Side-chain edits in a nanobody against a Streptomyces RelE/ParE toxin

The target is a type II toxin-antitoxin system RelE/ParE family toxin from Streptomyces.

Target sequence: MFRLIYDPGVEPLHDQLPPAVSHALTVALDAACQDPIGYTEPRGHADEWNRQIRVDGALAMIFVSYGQKTLAVLEILDLS

Starting nanobody, numbered sequentially: EVQLVESGGGLVQPGGSLRLSCAASGGTSSTNYWGWFRQAPGKEREFVAAIHTRLEDSAYADSVKGRFTISADNSKNTAYLQMNSLKPEDTAVYYCAKLSRGFGYDWGQGTLVTVSS

Computed backbone of the complex, before any changes:
Amino acid sequence: MFRLIYDPGVEPLHDQLPPAVSHALTVALDAACQDPIGYTEPRGHADEWNRQIRVDGALAMIFVSYGQKTLAVLEILDLS
Amino acid sequence: EVQLVESGGGLVQPGGSLRLSCAASGGTSSTNYWGWFRQAPGKEREFVAAIHTRLEDSAYADSVKGRFTISADNSKNTAYLQMNSLKPEDTAVYYCAKLSRGFGYDWGQGTLVTVSS
């Protein structure tokens, strides 16, 4: 199971999402920590590291660190 | 409004080395991500390397693994790509990328690397 971190300033972006959107993103991030490839989408080119997570109302940009067994949330876009 | 300026490109013989630099200025980046991409004539832009500076972890495309090394100097707000054992197929315009806003990558103008005899 991968750990989750937010880059500086990103966790408040998650917290500021509308409650339903914020909850959906939390569930999606938890699933991605269980299976990073299975529960993320490619971001541009298909690769193992540059990923994204899309829920209804938000998009999260992810770097997958296999060496540190960590998902880093690099940015969150509020699409609501 | 982060501005990225790549430098260090040029003409080099097969087997040679080059070191690319990417200096960031103007804006504020909240991310620890730097990426390098490249685009050869007539081809789509492709991933080359990335580093997450807080995790100190790097990723490389298979085609460059073992030959290229990405690094960053936070005190200079600069990333580097050391390219060794260069091949003609490495010929491309190299772009650095940074995540500084919620709208995807910020890109530099590119620096041309030509590997030819």
């Amino acid at each position: 199971m991968f750990r989750l971190i937010y880059d500086p300033g990103v966790e408040p972006l998650h917290d500021q999402l509308p409650p339903a959107v914020s909850h959906a993103l939390t569930v999606a991030l938890d699933a991605a920590c269980q299976d990073p490839i299975g529960y993320t989408e490619p971001r541009g080119h298909a690769d193992e590291w540059n990923r994204q997570i899309r829920v209804d109302g938000a998009l999260a940009m992810i770097f997958v660190s296999y060496g540190q067994k960590t998902l880093a949330v690099l940015e969150i876009l509020d699409l609501s | 409004e982060v501005q990225l300026v790549e430098s260090g490109g040029g003409l080099v013989q097969p087997g040679g080395s080059l070191r690319l630099s990417c200096a960031a200025s103007g804006g504020t980046s909240s991310t620890n991500y730097w990426g390098w991409f490249r685009q050869a004539p007539g081809k789509e832009r492709e991933f080359v390397a990335a580093i997450h500076t807080r995790l100190e972890d790097s990723a490389y495309a298979d085609s460059v693994k073992g030959r290229f090394t990405i690094s960053a100097d936070n005190s200079k707000n600069t990333a580097y790509l050391q390219m060794n054992s260069l091949k003609p197929e490495d010929t491309a315009v190299y772009y650095c990328a940074k995540l500084s806003r919620g709208f995807g990558y910020d890109w530099g103008q590119g620096t041309l690397v030509t590997v030819s005899s």

All structures and binding effects described here are predicted by computation, not measured in a laboratory.

The first mutant combines p.Asn32Ser in CDR1 with p.Tyr105Ser in CDR3. Asn32 lies against and hydrogen-bonds to target Asp7, while Tyr105 grazes target Arg43 and Asn50. The pair merits attention because it greatly improves predicted binding, and it becomes the working design. Ser32 keeps the backbone bond, and Ser105 makes no lasting contact. The binder's Phe47 gains target Asp47 and Asn50, and its Arg54 gains target Pro8, so smaller side chains may let it settle closer.

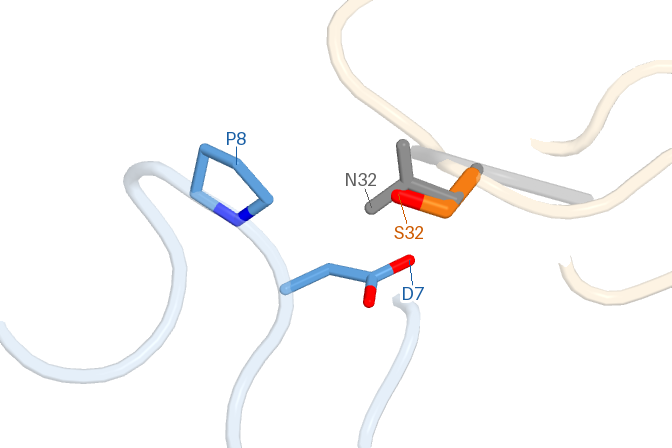
The p.Asn32Ser site beside target Asp7 and Pro8, with the old side chain gray, the new one orange and target residues blue. The close-ups each come from a single predicted structure, whose polar contacts are dashed; the description keeps to bonds found in a majority of the models.

Next, p.Ser32Leu and p.Arg54Pro (CDR2) replace the residues touching target Asp7 and Pro8. With both included, the binder is expected to fall far short of the working design. No reliable pose emerges. Leucine may crowd the site, or proline may distort CDR2.

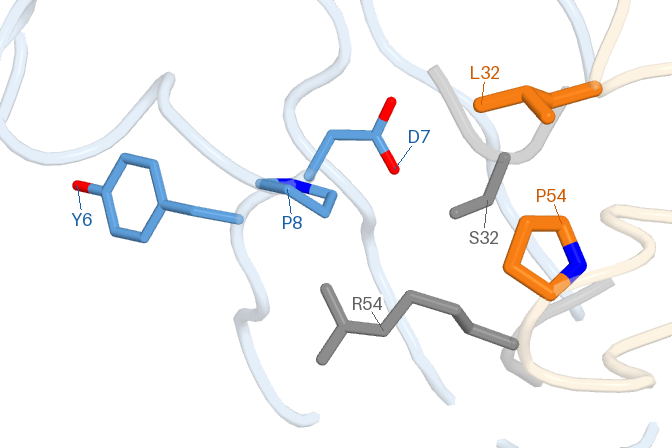
The p.Ser32Leu and p.Arg54Pro sites with target Tyr6, Asp7 and Pro8.

The edit p.Asp57Gln alters a CDR2 residue that hydrogen-bonds to target Ser65 and the Gly67 backbone. Its partner, p.Phe103His, alters a CDR3 ring resting on target Arg43 and Met61. In this mutant, the predicted interaction is strongly disfavoured. The binder cannot be placed confidently, so blaming the longer amide or the more polar ring is conjecture.

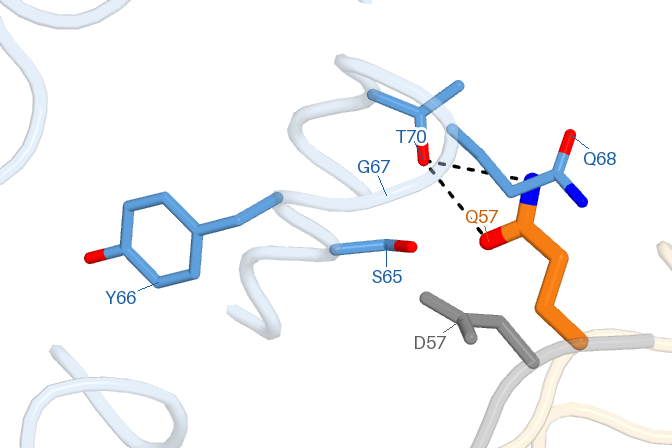
The p.Asp57Gln site with target Ser65 through Gln68 and Thr70.

In CDR1, p.Tyr33Leu replaces a ring that covers target Phe63 and Leu74 and hydrogen-bonds to target Asn50, while p.Asp57Glu lengthens the acid at target Ser65 and Gly67. The combination is instructive because it severely impairs predicted binding. Leu33 keeps the hydrophobic contacts but loses Asn50, and Glu57 keeps Ser65 but loses Gly67. Both positions probably depend on precisely placed polar groups.

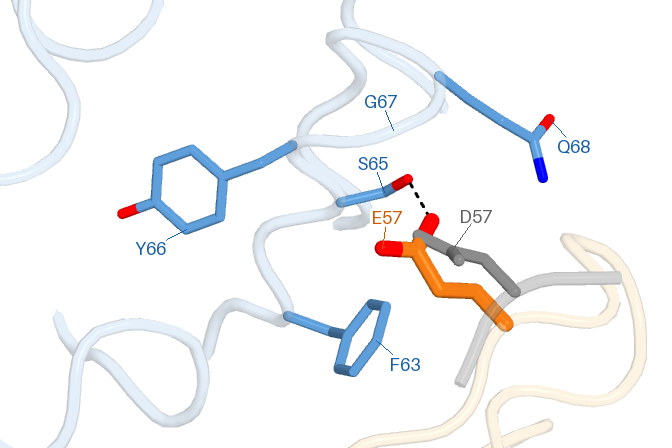
The p.Asp57Glu site with target Phe63 and Ser65 through Gln68.

Another mutant joins p.Ser32Tyr, at the backbone bond to target Asp7, with p.Tyr33Arg, over target Phe63 and Leu74. As long as it carries both, the binder is predicted to trail the working design badly. Its pose is uncertain. Added bulk at 32, or a charge on a hydrophobic patch, could be responsible.

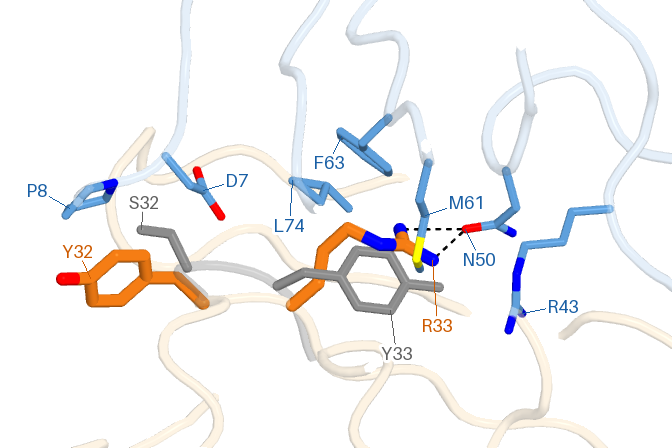
The p.Ser32Tyr and p.Tyr33Arg sites with target Asp7, Asn50, Phe63 and Leu74.

The edits p.Arg54Tyr and p.Leu55His change neighbours in CDR2. Arg54 touches target Pro8, while Leu55 sits against target Ile5 and Thr70 and bonds through its backbone to target Gln68. Under these edits, the computed interaction is heavily disfavoured. No dependable pose is found; rigid rings may fit poorly here.

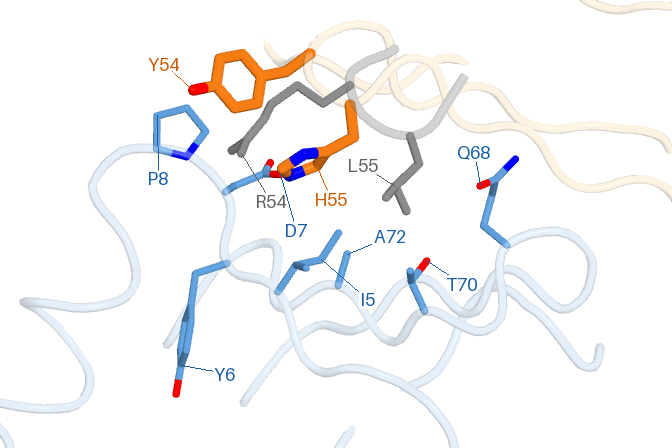
The p.Arg54Tyr and p.Leu55His sites with target Ile5, Pro8, Gln68 and Thr70.

With p.Ser32Ala, the residue at target Asp7 sheds its hydroxyl, and p.Phe103Trp enlarges the ring on target Arg43 and Met61. This mutant deserves a look because it sharply weakens predicted binding. Ala32 retains the backbone bond, and Trp103 adds target Leu59 and Leu77, so the contacts do not explain the loss.

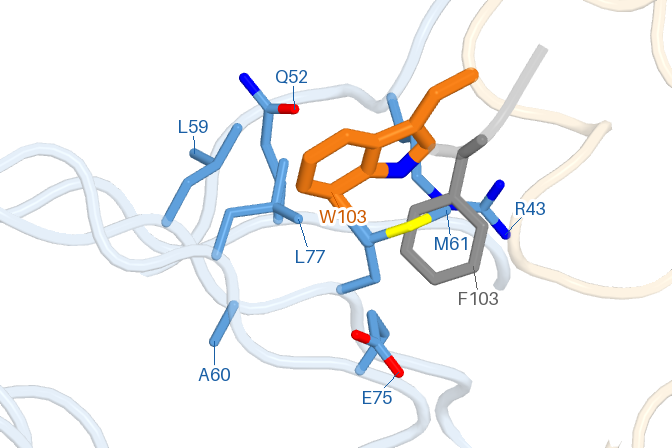
The p.Phe103Trp site with target Arg43, Leu59, Met61 and Leu77.

Next, p.Ser32Thr adds a branch beside target Asp7, and p.Tyr33Leu removes the ring bonded to target Asn50. With these present, the binder is expected to underperform the working design by a wide margin. Thr32 bonds to Asp7 through its side chain instead of its backbone, and Leu33 keeps only target Phe63 and Leu74. The binder's Phe47 and Ala59 also lose contacts, suggesting poorer seating.

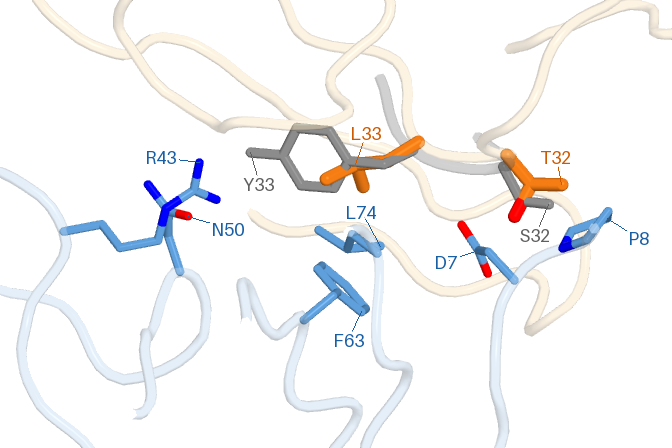
The p.Ser32Thr and p.Tyr33Leu sites with target Asp7, Asn50, Phe63 and Leu74.

The edit p.Thr31Ser trims a CDR1 residue that brushes target Asp7 and Leu74, while p.Leu99Pro changes a CDR3 residue lying on Leu74. In this mutant, the predicted interaction is favoured, and both edits join the working design. Ser31 hydrogen-bonds to Asp7, Pro99 touches target Met61 as well as Leu74, and the binder's Ser30 reaches target Pro8. Serine may aim its hydroxyl more freely, and proline may steady CDR3.

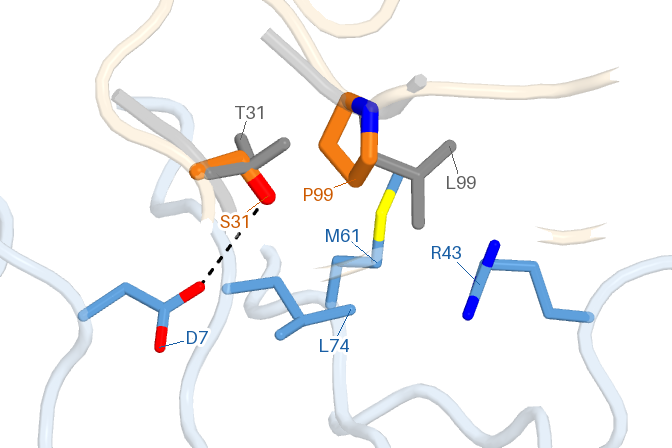
The p.Thr31Ser and p.Leu99Pro sites with target Asp7, Met61 and Leu74.

The pair p.Tyr33Leu and p.Asp57Glu returns on this background, where the old residues still bond to target Asn50, Ser65 and Gly67. It bears another look because it again greatly impairs predicted binding. The pose shifts, and the Asn50 and Gly67 bonds vanish. The revised loops apparently cannot compensate.

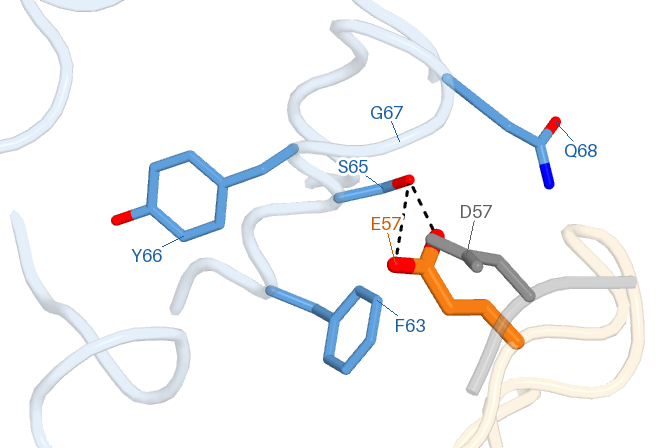
The p.Asp57Glu site with target Phe63, Ser65 and Gly67.

The edits p.Arg54Gly and p.Asp57Val replace the side chains meeting target Pro8, Ser65 and Gly67. So long as both remain, the binder is predicted to lag far behind the working design. Gly54 makes no stable contact, Val57 merely rests on target Gln68, and the binder's Leu55 loses target Gln68 and Thr70. CDR2 seems to have lost its anchoring.

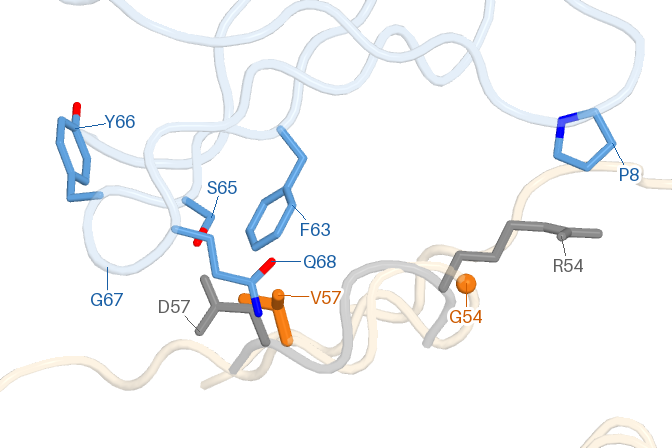
The p.Arg54Gly and p.Asp57Val sites with target Pro8, Ser65, Gly67 and Gln68.

Another mutant pairs p.Leu55Phe with p.Phe103Leu. Leu55 contacts target Ile5, Gln68 and Thr70, and Phe103 now spans target Leu59, Ala60, Met61, Glu75 and Leu77. Under this exchange, the modelled interaction is strongly disfavoured. Phe55 keeps only Ile5, Leu103 skims Leu59 and Leu77, and the binder's Asp57 loses target Gly67. Shape seems to matter beyond hydrophobicity.

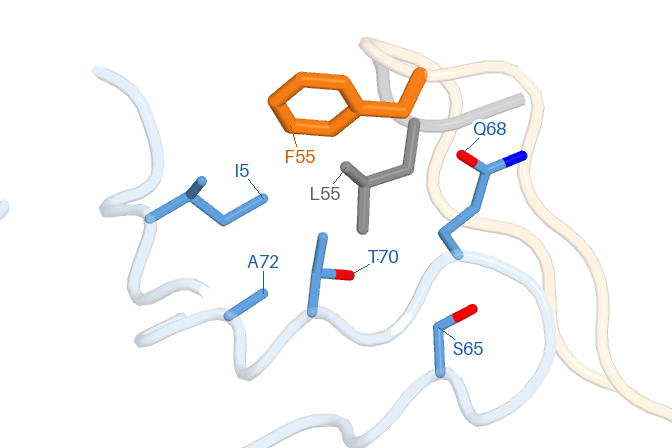
The p.Leu55Phe site with target Ile5, Gln68 and Thr70.

In CDR3, p.Arg101Tyr replaces a residue whose backbone bonds to target Glu75, and p.Asp106Arg reverses a charge with no regular partner. The pair is notable for leaving predicted binding about the same, and it is not kept. Neither new residue holds a contact, so both positions are probably peripheral.

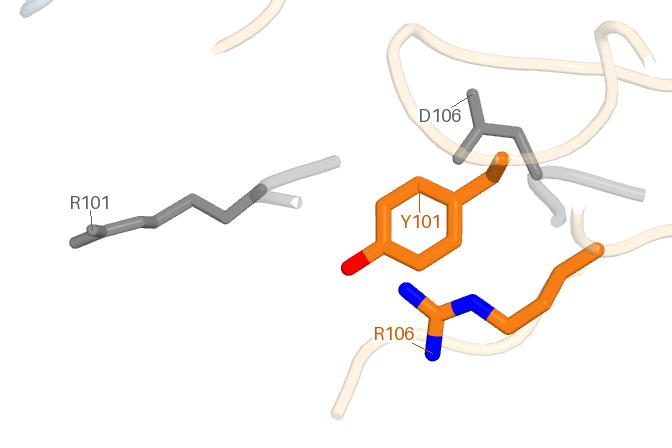
The p.Arg101Tyr and p.Asp106Arg sites, with the old binder laid onto the new pose and no target residue near enough to draw.

Next, p.Phe103Tyr adds a hydroxyl to the ring on target Leu59, Met61 and Leu77, and p.Ser105Tyr restores the original residue where serine has no steady partner. With both included, the binder is expected to outbind the working design, and it takes over that role. Tyr103 keeps its packing and hydrogen-bonds to target Gln52 and the Ala60 and Met61 backbone, while Tyr105 leans on Met61. The hydroxyl plausibly satisfies polar groups beside the hydrophobic patch, though either edit may contribute.

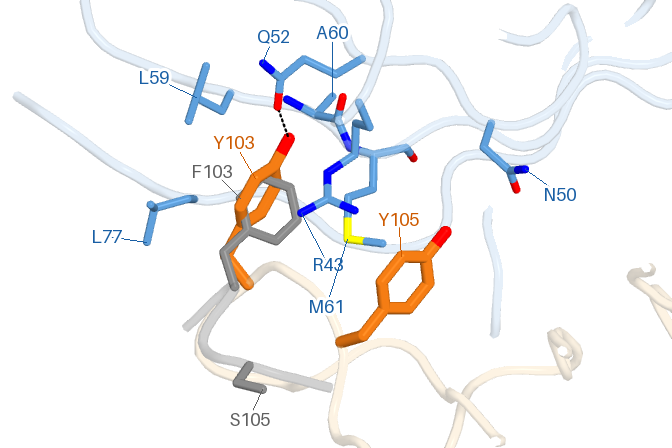
The p.Phe103Tyr and p.Ser105Tyr sites with target Gln52, Leu59, Ala60 and Met61.

The edits p.Leu55Asp and p.Asp57Gly replace the leucine against target Ile5, Gln68 and Thr70 and the acid bonded to target Ser65 and Gly67. In this mutant, the predicted interaction is disfavoured. Asp55 keeps Ile5 and hydrogen-bonds to Thr70, but Gly57 makes only glancing contact. The new bond probably cannot repay those lost.

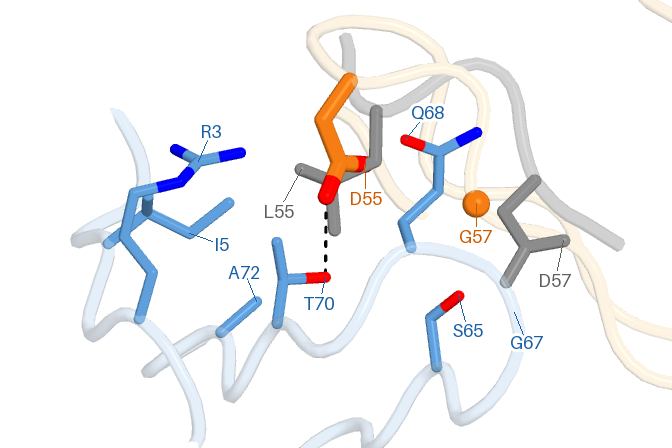
The p.Leu55Asp and p.Asp57Gly sites with target Ile5, Ser65, Gly67 and Thr70.

With p.Ser30Phe, CDR1 changes where it bonds to the backbone of target Pro8, while p.Tyr105His changes the ring on target Met61. The mutant is worth examining because it impairs predicted binding. Neither new residue keeps a contact, and the binder's Tyr103 loses its bonds to target Gln52 and Ala60. Tyr105 may help position that neighbour.

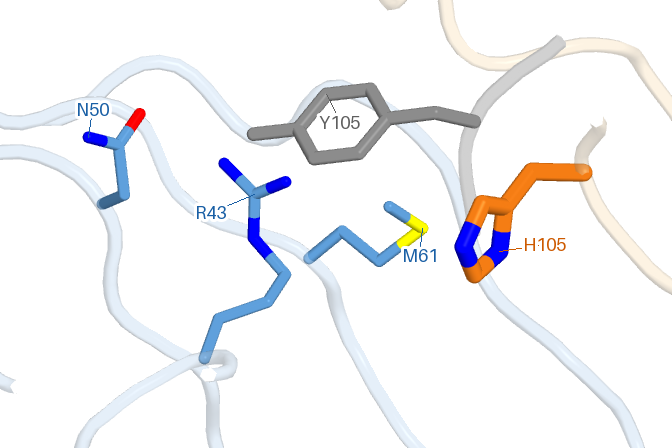
The p.Tyr105His site with target Arg43, Asn50 and Met61.

The edit p.Tyr33Leu, at target Asn50, Phe63 and Leu74, now accompanies p.Arg54Asn, where arginine touches target Pro8 and bonds to the target's Tyr6 backbone. While it carries these, the binder is predicted to fall well below the working design, by a large margin. Leu33 again loses Asn50, and the short Asn54 scarcely reaches Pro8. Every mutant with Leu33 fares badly, which implicates that edit without isolating it.

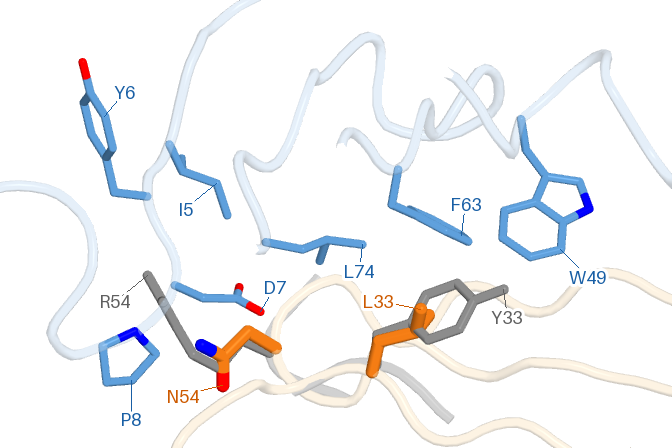
The p.Tyr33Leu and p.Arg54Asn sites with target Tyr6, Pro8, Phe63 and Leu74.

The best design carries p.Thr31Ser, p.Asn32Ser, p.Leu99Pro and p.Phe103Tyr, with Tyr105 restored. Its modelled interface is confident, and it is predicted to bind far better than the start.

Final sequence: EVQLVESGGGLVQPGGSLRLSCAASGGTSSSSYWGWFRQAPGKEREFVAAIHTRLEDSAYADSVKGRFTISADNSKNTAYLQMNSLKPEDTAVYYCAKPSRGYGYDWGQGTLVTVSS

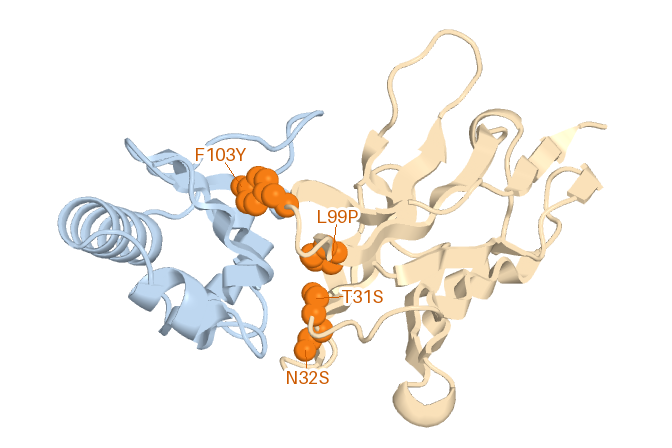
The final complex, with the target pale blue, the binder pale orange and side chains that differ from the start as orange spheres.

The predictions favour serines at binder positions 30 to 32, facing target Asp7 and Pro8. Over the target's strands, they favour tyrosines at 33 and 103, which combine hydrophobic packing with hydrogen bonds, supported by Pro99 and Tyr105 on target Met61. In CDR2, they favour the long Arg54 at target Tyr6 and Pro8, Leu55 against target Ile5 and Thr70, and the short acid Asp57 at target Ser65 and Gly67. The binder's Phe47, His52 and Ala59 also contact the target but go untested.

Since edits always come in pairs, individual preferences remain inferences. The predictions argue against replacing Ser32 or Tyr33, putting rings at 54 or 55, lengthening or removing the acid at 57, and placing leucine, histidine or tryptophan at 103.